# Side-chain swaps in a minibinder against a Stenotrophomonas fimbrial-type protein

The target is a fimbrial-type adhesion domain-containing protein from Stenotrophomonas.

Target sequence: MHRSTVVLMLALATANVQAQDSQPFSVSGEILPGACRVSFPDVDLGSHSATLFTGSFGTPYVDFNGTVSDCDPLVTRVAMTFDGSADADNAQLFQGVKGVGIELVRVVGSTPVPIPPGSRTQYVTAAGSYPFRARFLQSAASVGAGRVTRPITVSLSYN

Starting binder, the first baseline: MKFLVIITVIMPDGSEEEVIFRLEYPDETGMTAKDVLQSVMDKQKRFYKNHPGVEVKVKVRREPN

Backbone model:
């Protein structure tokens, strides 16, 4: 009986690439500026007869201010986002009753700027008192009656 | 279907204000960016009818689902 004495050598292919004795890695992160305090009053648009809403009627504007204060020193500019339910007949108005939305407006100098649901302003100086207006605005030919209280959430974005 | 809307209000003194928001429509409506642009522009024209010297520009972009 002849035994084959084949040495079972695993021939390792010599790599022409050297093993790396140093390896770079990255550390990343972000330092964000702090925050501000934002404050808006409750706004009462008053009571109005449904009989006034004959087509394109809007109630008188109610003026109010939103304030941004107590900002961290690194915060120089803020943007405001206004979230709330949209009117079924005009999605650029906040929800009111059937056929009547709530129009929110920011006043810049003498120019009104509409604030639709979910809208963000441009960045403004962080600390300040910012004038606004609100009213009921007819959104459909047929209107309902009812008491309305609608939350609007103001959120700040920082630069 | 979601649309990003950017309104630029150009005031009589040439200063600008920007308002950014989103509108959403059911897919079966077939709304296009052109349809949304026209609807938003018509509302801005009505809003500013008594404010001479104010100019409005509107941009609308369809967002991916």
């Amino acid at each position: 009986m002849h035994r084959s004495t084949v040495v079972l050598m695993l021939a390792l292919a010599t790599a022409n690439v050297q093993a790396q004795d140093s390896q770079p890695f990255s550390v990343s992160g972000e330092i964000l500026p702090g925050a501000c305090r934002v404050s808006f009053p409750d706004v009462d648009l008053g009571s109005h007869s449904a009989t006034l809403f004959t087509g394109s009627f809007g109630t008188p504007y109610v003026d109010f201010n939103g304030t941004v204060s107590d900002c961290d020193p690194l915060v120089t500019r803020v943007a405001m986002t206004f979230d709330g339910s949209a009117d079924a007949d005009n999605a650029q108005l906040f929800q009111g009753v059937k056929g009547v939305g709530i129009e929110l407006v920011r006043v810049v100098g003498s120019t009104p700027v509409p604030i639709p649901p979910g809208s963000r302003t441009q960045y403004v100086t962080a600390a300040g008192s910012y004038p606004f207006r609100a009213r009921f605005l007819q959104s459909a030919a047929s209107v309902g009656a009812g008491r309305v209280t609608r939350p609007i959430t103001v959120s700040l974005s920082y630069n | 279907m979601k649309f990003l809307v950017i309104i630029t209000v150009i005031m009589p003194d040439g200063s600008e204000e920007e308002v950014i928001f989103r509108l959403e429509y059911p897919d079966e409506t077939g709304m296009t960016a052109k349809d949304v642009l026209q609807s938003v522009m018509d509302k801005q024209k009505r809003f500013y009818k008594n404010h001479p010297g104010v100019e409005v520009k509107v941009k609308v972009r369809r967002e991916p689902n």

All structures and binding effects here are model predictions, and experiments might show something different.

## Candidate 1

Do E16R, E17R and Q44A strengthen predicted binding to the target?

No, predicted binding gets far weaker. In the baseline, the binder's E17 forms a salt bridge with target R106, while Q44 and the E16 backbone hydrogen-bond to target Q92 and Q122, respectively. The candidate cannot be placed reliably. Repulsion between the new R17 and target R106 is plausible, though any of the swaps may contribute.

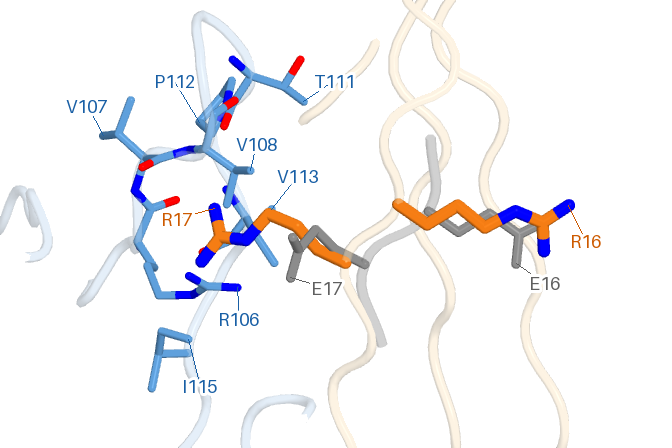
E17R and E16R laid onto the baseline pose near target R106, V108 and V113, with old side chains gray, new ones orange and target residues blue. These views use one predicted model apiece and draw its polar contacts as dashes; the text follows the consensus of the predictions, so the two can differ.

## Candidate 2

Is the M11L variant predicted to be worse at binding than the baseline?

No, it is predicted to be better, and it becomes the baseline. On the binder's first strand, methionine and leucine both rest against target V108 and T111. Since the partners are unchanged, the gain may come from the fit of a branched, less flexible side chain.

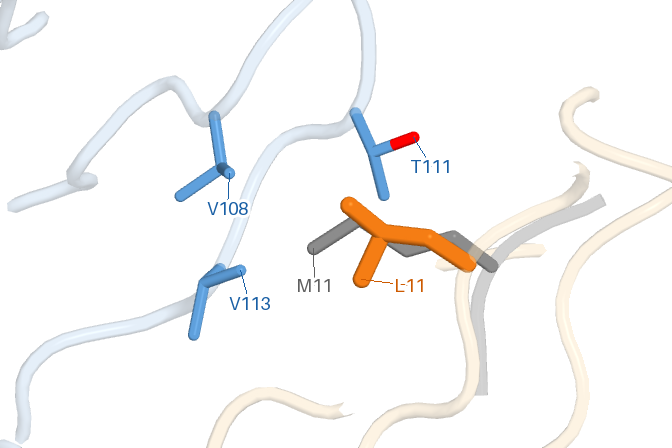
M11L beside target V108, T111 and V113.

## Candidate 3

Do I7T, V19I and K43F favour or disfavour modelled binding?

They favour it, and all three are carried forward. On the binder's second strand, V19 only grazes the target, whereas I19 settles against target V113 and T121. On the helix, F43 keeps lysine's contacts with target N90 and Q92 and adds L93 and P114. Binder position 7 makes no lasting contact either way. Extra nonpolar burial probably helps, but no single swap can take the credit.

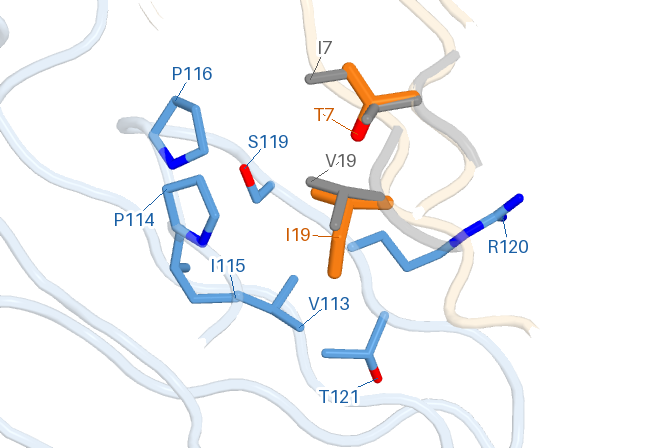
V19I and I7T, with target V113, P116 and T121.

## Candidate 4

Does E17K strengthen the binder's predicted hold on the target?

No, the predicted hold is far weaker. The binder's glutamate pairs with target R106 and hydrogen-bonds to Q122, while lysine leaves no trustworthy bound structure. This lone swap suggests that a positive charge beside R106 is enough to upset the interface.

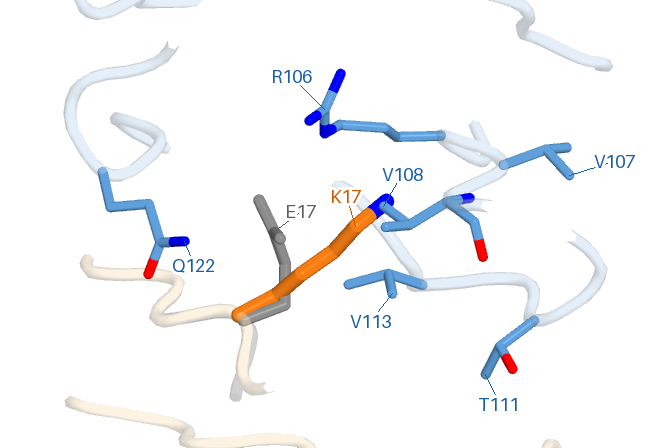
E17K laid onto the baseline pose near target R106, V108 and Q122.

## Candidate 5

Is the variant with E16R, F21E and R22H expected to bind worse than the baseline?

Yes, it is expected to bind far worse. The binder's F21 ring lies against target P116 and S119. E21 keeps P116 and hydrogen-bonds to target Q92, probably a poor exchange for a buried ring. Neither R16 nor H22 holds a contact, and the binder's second strand loses backbone bonds to target Q122 as well as L23's packing against target A91 and Q92.

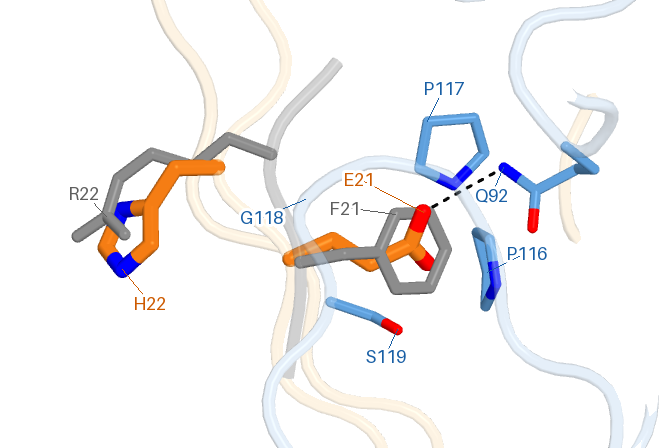
F21E and R22H near target Q92, P116, P117 and S119.

## Candidate 6

Does F47V favour predicted binding or disfavour it?

It disfavours it. From the binder's helix, F47 spans target E103, V105, P112, V113 and P114, but valine reaches only the prolines. Both side chains are hydrophobic, so this patch appears to need size as well.

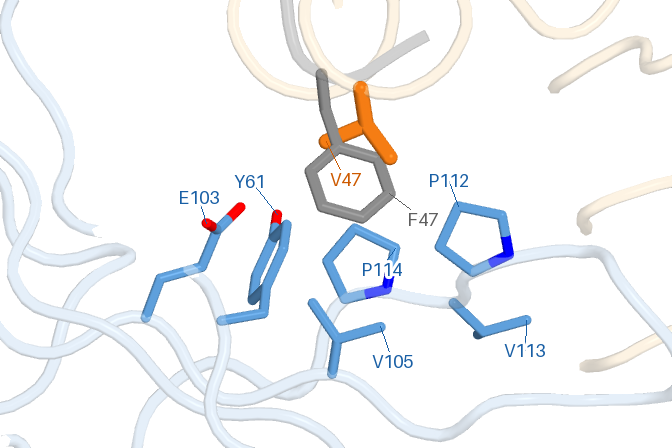
F47V against target E103, V105, P112 and P114.

## Candidate 7

Does F43M strengthen binding in the model?

No, modelled binding gets weaker. Methionine keeps target Q92 and L93 but gives up N90 and P114, and the binder's nearby F47 loses target V113. A broad, rigid ring seems to cover this surface better than a flexible chain.

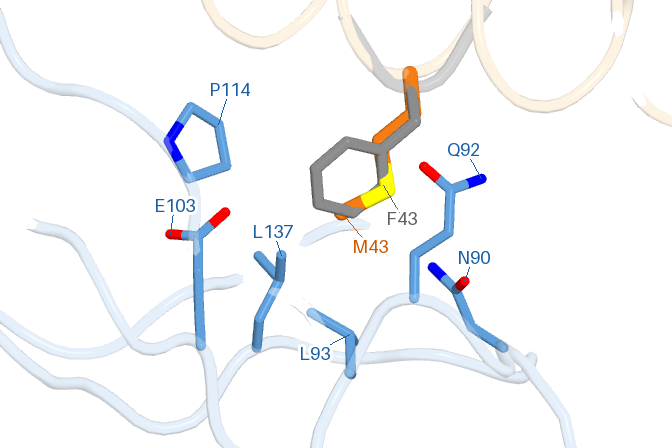
F43M among target N90, Q92, L93 and P114.

## Candidate 8

Is the variant with E16R, E17L and F43A predicted to bind worse than the baseline?

Yes, the prediction is far worse. The binder's R16 retains the backbone bond to target Q122, but L17 loses the salt bridge to target R106 and the contact with V113. A43 only brushes target Q92, leaving the ring's former patch uncovered. Losses on both strand and helix probably add up.

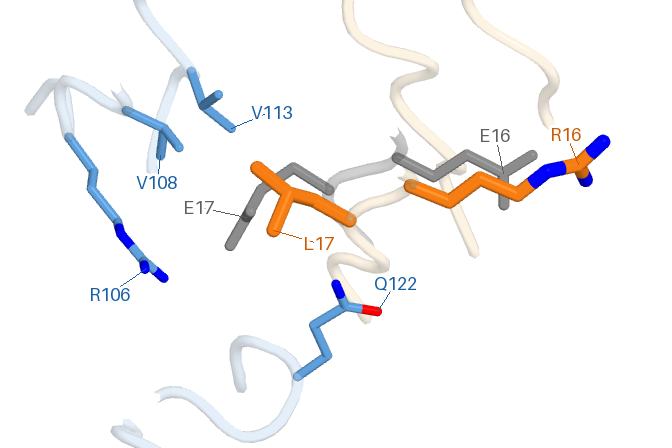
E17L and E16R near target R106, V108, V113 and Q122.

## Candidate 9

Do P12T, L23Q and Y48W favour or disfavour computed binding?

They strongly disfavour it. In the baseline, binder L23 leans on target A91 and Q92, and binder Y48 sits against target P112 and P114, hydrogen-bonding to the P112 backbone. The binder's loop residue P12 hardly reaches the target. Losing the tyrosine hydroxyl or the leucine's packing could matter, but the candidate gives no dependable complex to settle the cause.

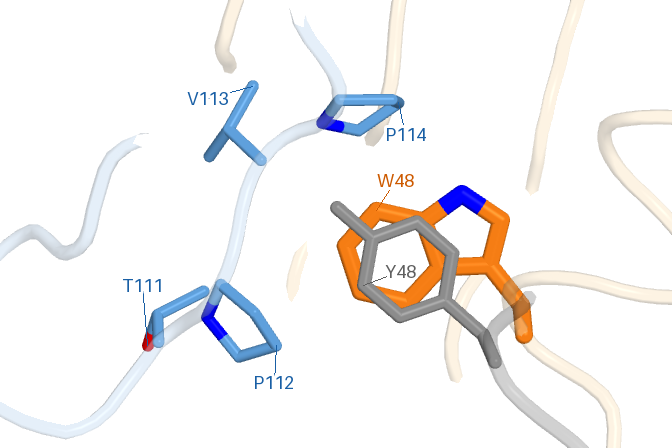
Y48W beside target T111, P112, V113 and P114.

## Candidate 10

Do E17H and E18S strengthen predicted binding?

No, predicted binding gets much weaker. The binder's H17 keeps only target V108, with no salt bridge to R106. Binder positions 16 and 18 lose their backbone bonds to target Q122, and I19 loses target T121. This end of the strand pairing seems to loosen, through either swap or both.

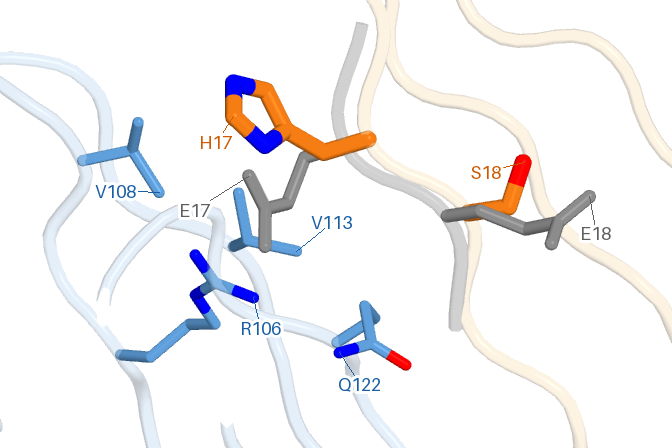
E17H and E18S near target R106, V108 and Q122.

## Candidate 11

Is the variant with E17K, F47Q and Y48F expected to bind worse than the baseline?

Yes, far worse binding is expected. The swaps reverse the charge facing target R106, replace the ring over V105 with a polar amide, and remove the hydroxyl that likely bonds to the P112 backbone. No reliable arrangement emerges. E17K does similar damage alone, so little can be learned about the other two.

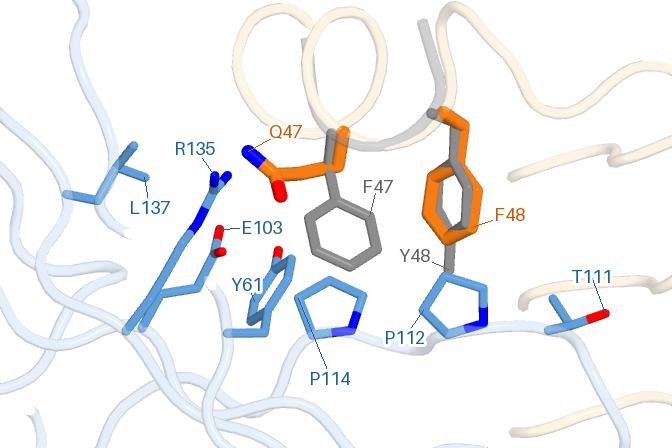
F47Q and Y48F laid onto the baseline pose near target E103, P112 and P114.

## Candidate 12

Do E18I and H51Y favour or disfavour modelled binding?

They favour it, and both join the baseline. The binder's I18 makes the same backbone bonds to target Q122 as glutamate, and its loop residue Y51 meets target P112 as histidine does. These contacts do not explain the gain. Isoleucine's preference for strands or tyrosine's larger ring might contribute.

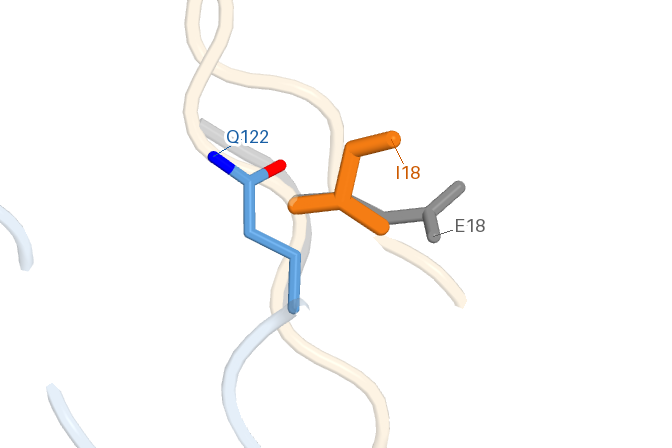
E18I beside target Q122.

## Candidate 13

Does E17F strengthen the predicted binding?

No, predicted binding stays about the same, and the baseline keeps E17. Phenylalanine gives up the salt bridge but lies against target R106, keeps V108 and V113, and adds T121 and Q122. Wider packing may compensate for the lost charge pair.

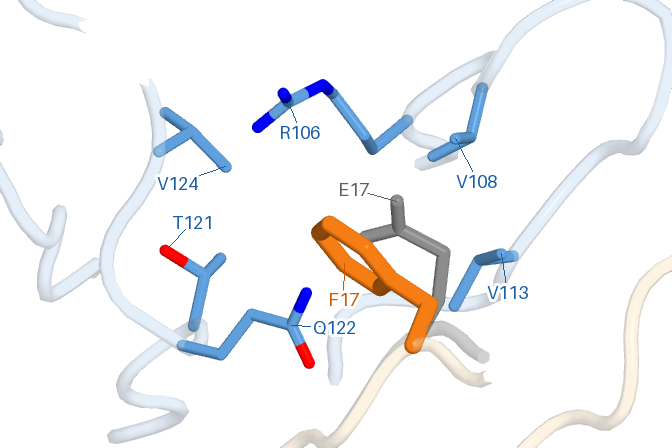
E17F among target R106, V108, V113, T121 and Q122.

## Candidate 14

Is the Y51F variant predicted to be worse at binding than the baseline?

No, the predictions are comparable, and Y51 stays. Either ring rests on target P112, which suggests that the hydroxyl adds little at this position in the binder's loop.

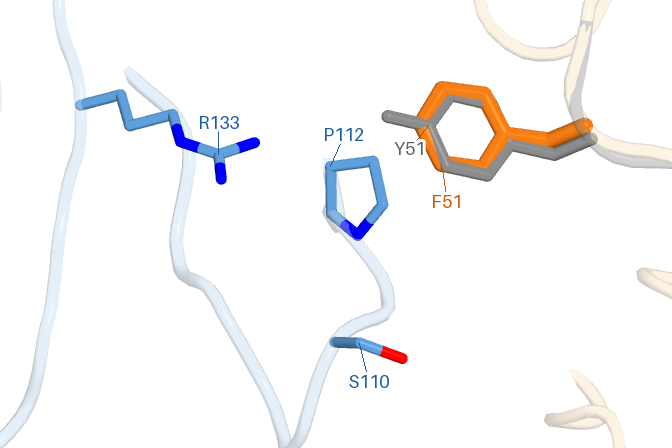
Y51F near target S110, P112 and R133.

## Candidate 15

Do E17I, S39L and Y51N favour or disfavour computed binding?

Neither, it seems, so the baseline stands. The binder's I17 trades the salt bridge for packing against target R106, L39 gains a backbone hydrogen bond to target Q92, and N51 nearly lets go of target P112. The binder's strand also loses its bonds to target Q122 and gains one to T121. Gains and losses may cancel.

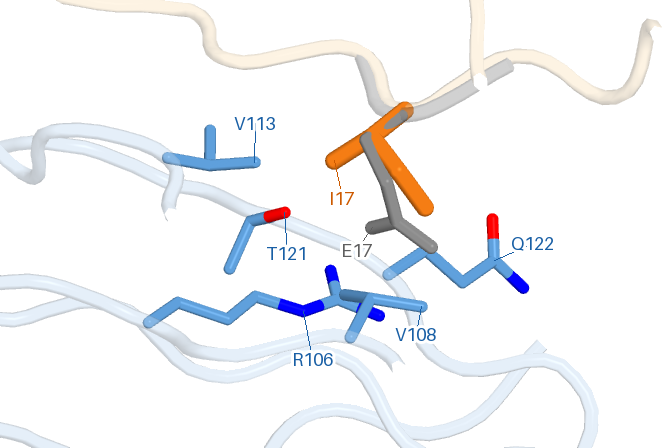
E17I beside target R106, V108 and V113.

## Candidate 16

Do E17F and Q44M strengthen binding in the model?

No, modelled binding gets weaker. The binder's F17 makes the same contacts as in candidate 13, where it is roughly neutral, so suspicion falls on Q44M in the helix. Methionine presses against target P114, which glutamine only skims. That added contact does not explain the decline.

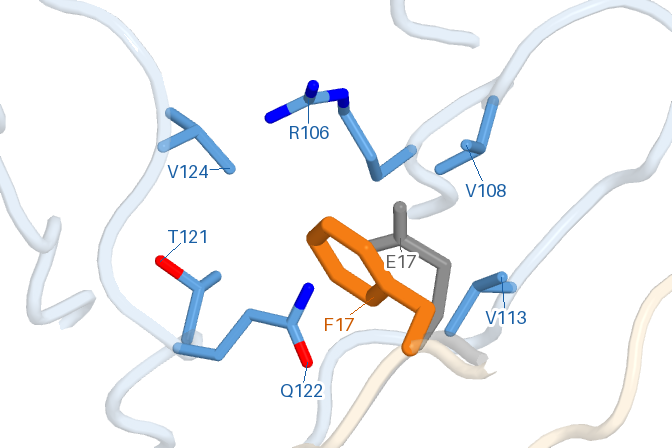
E17F near target R106, V113, T121 and Q122.

## Candidate 17

Is the variant with I18F, F21Y and F47E expected to bind worse than the baseline?

Yes, it is expected to bind much worse. The binder's F18 adds packing with target Q122, and Y21 adds a hydrogen bond to target Q92. However, E47 abandons target V105, P112 and V113 and brings a negative charge close to E103. Repulsion and lost packing probably outweigh its new salt bridge with target R135, although this swap is not tested alone.

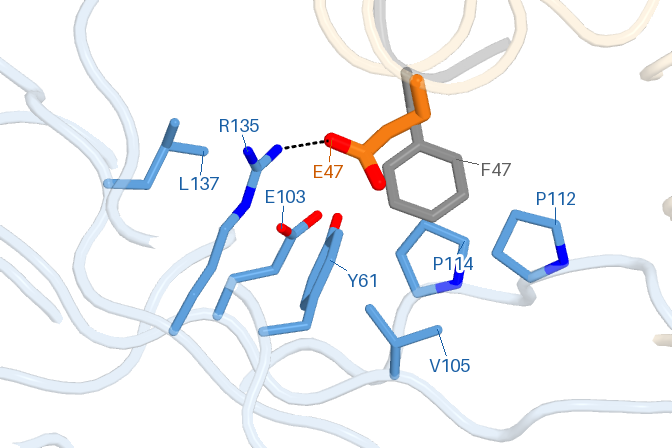
F47E near target E103, V105, P114 and R135.

## Candidate 18

Do F21W, V40I and F47L favour or disfavour predicted binding?

They disfavour it heavily. The binder's W21 and I40 both gain packing against target Q92, but L47 reaches only target P112 and P114, as valine does in candidate 6. The binder's strand also loses some backbone bonding to target Q122. The smaller residue at 47 is a likely contributor, though the bulkier pair may also shift the fit.

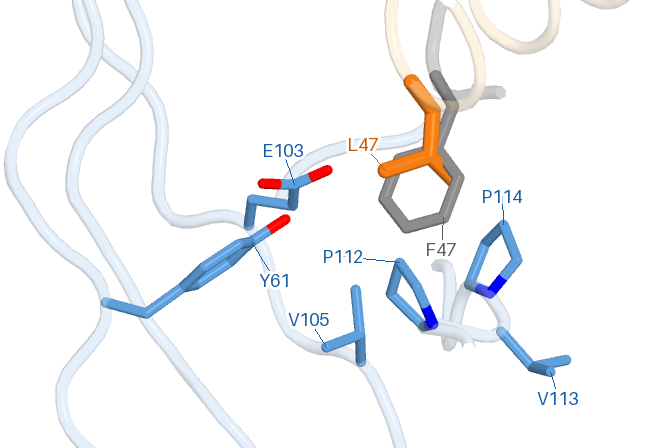
F47L against target E103, V105, P112 and P114.

## What the predictions favour

The best design is candidate 12, which carries I7T, M11L, E18I, V19I, K43F and H51Y. It is predicted to bind far better than the start, with a confidently modelled interface.

Final binder: MKFLVITTVILPDGSEEIIIFRLEYPDETGMTAKDVLQSVMDFQKRFYKNYPGVEVKVKVRREPN

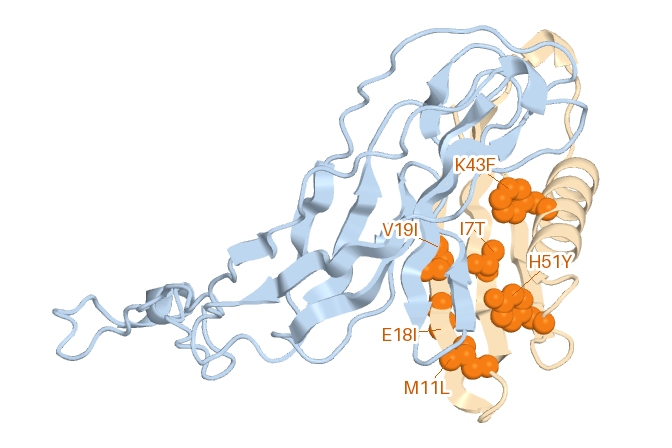
The whole final complex, with the target pale blue, the binder pale orange and side chains that differ from the start as orange spheres.

The predictions favour a binder strand that pairs with the target's own, through backbone bonds from positions 18 and 20 to target Q122 and R120. Nonpolar side chains support it: L11 on target V108 and T111, I19 on target V113, I115, S119 and T121, F21 on target P116 and S119, and L23 on target A91 and Q92.

On the binder's helix, they favour phenylalanine at 43, over target Q92, L93 and P114, and at 47, over target E103, V105 and P112 to P114. Single swaps support both choices. The binder's Y48 bonds to the backbone of target P112, though it is never changed alone, and tyrosine and phenylalanine serve about equally at 51.

Binder position 17, facing target R106, suits glutamate for a salt bridge or phenylalanine for broad packing, and isoleucine is tolerated in one combination. The predictions argue against a positive charge there, against smaller or acidic residues at 47, and against giving up the ring at 43.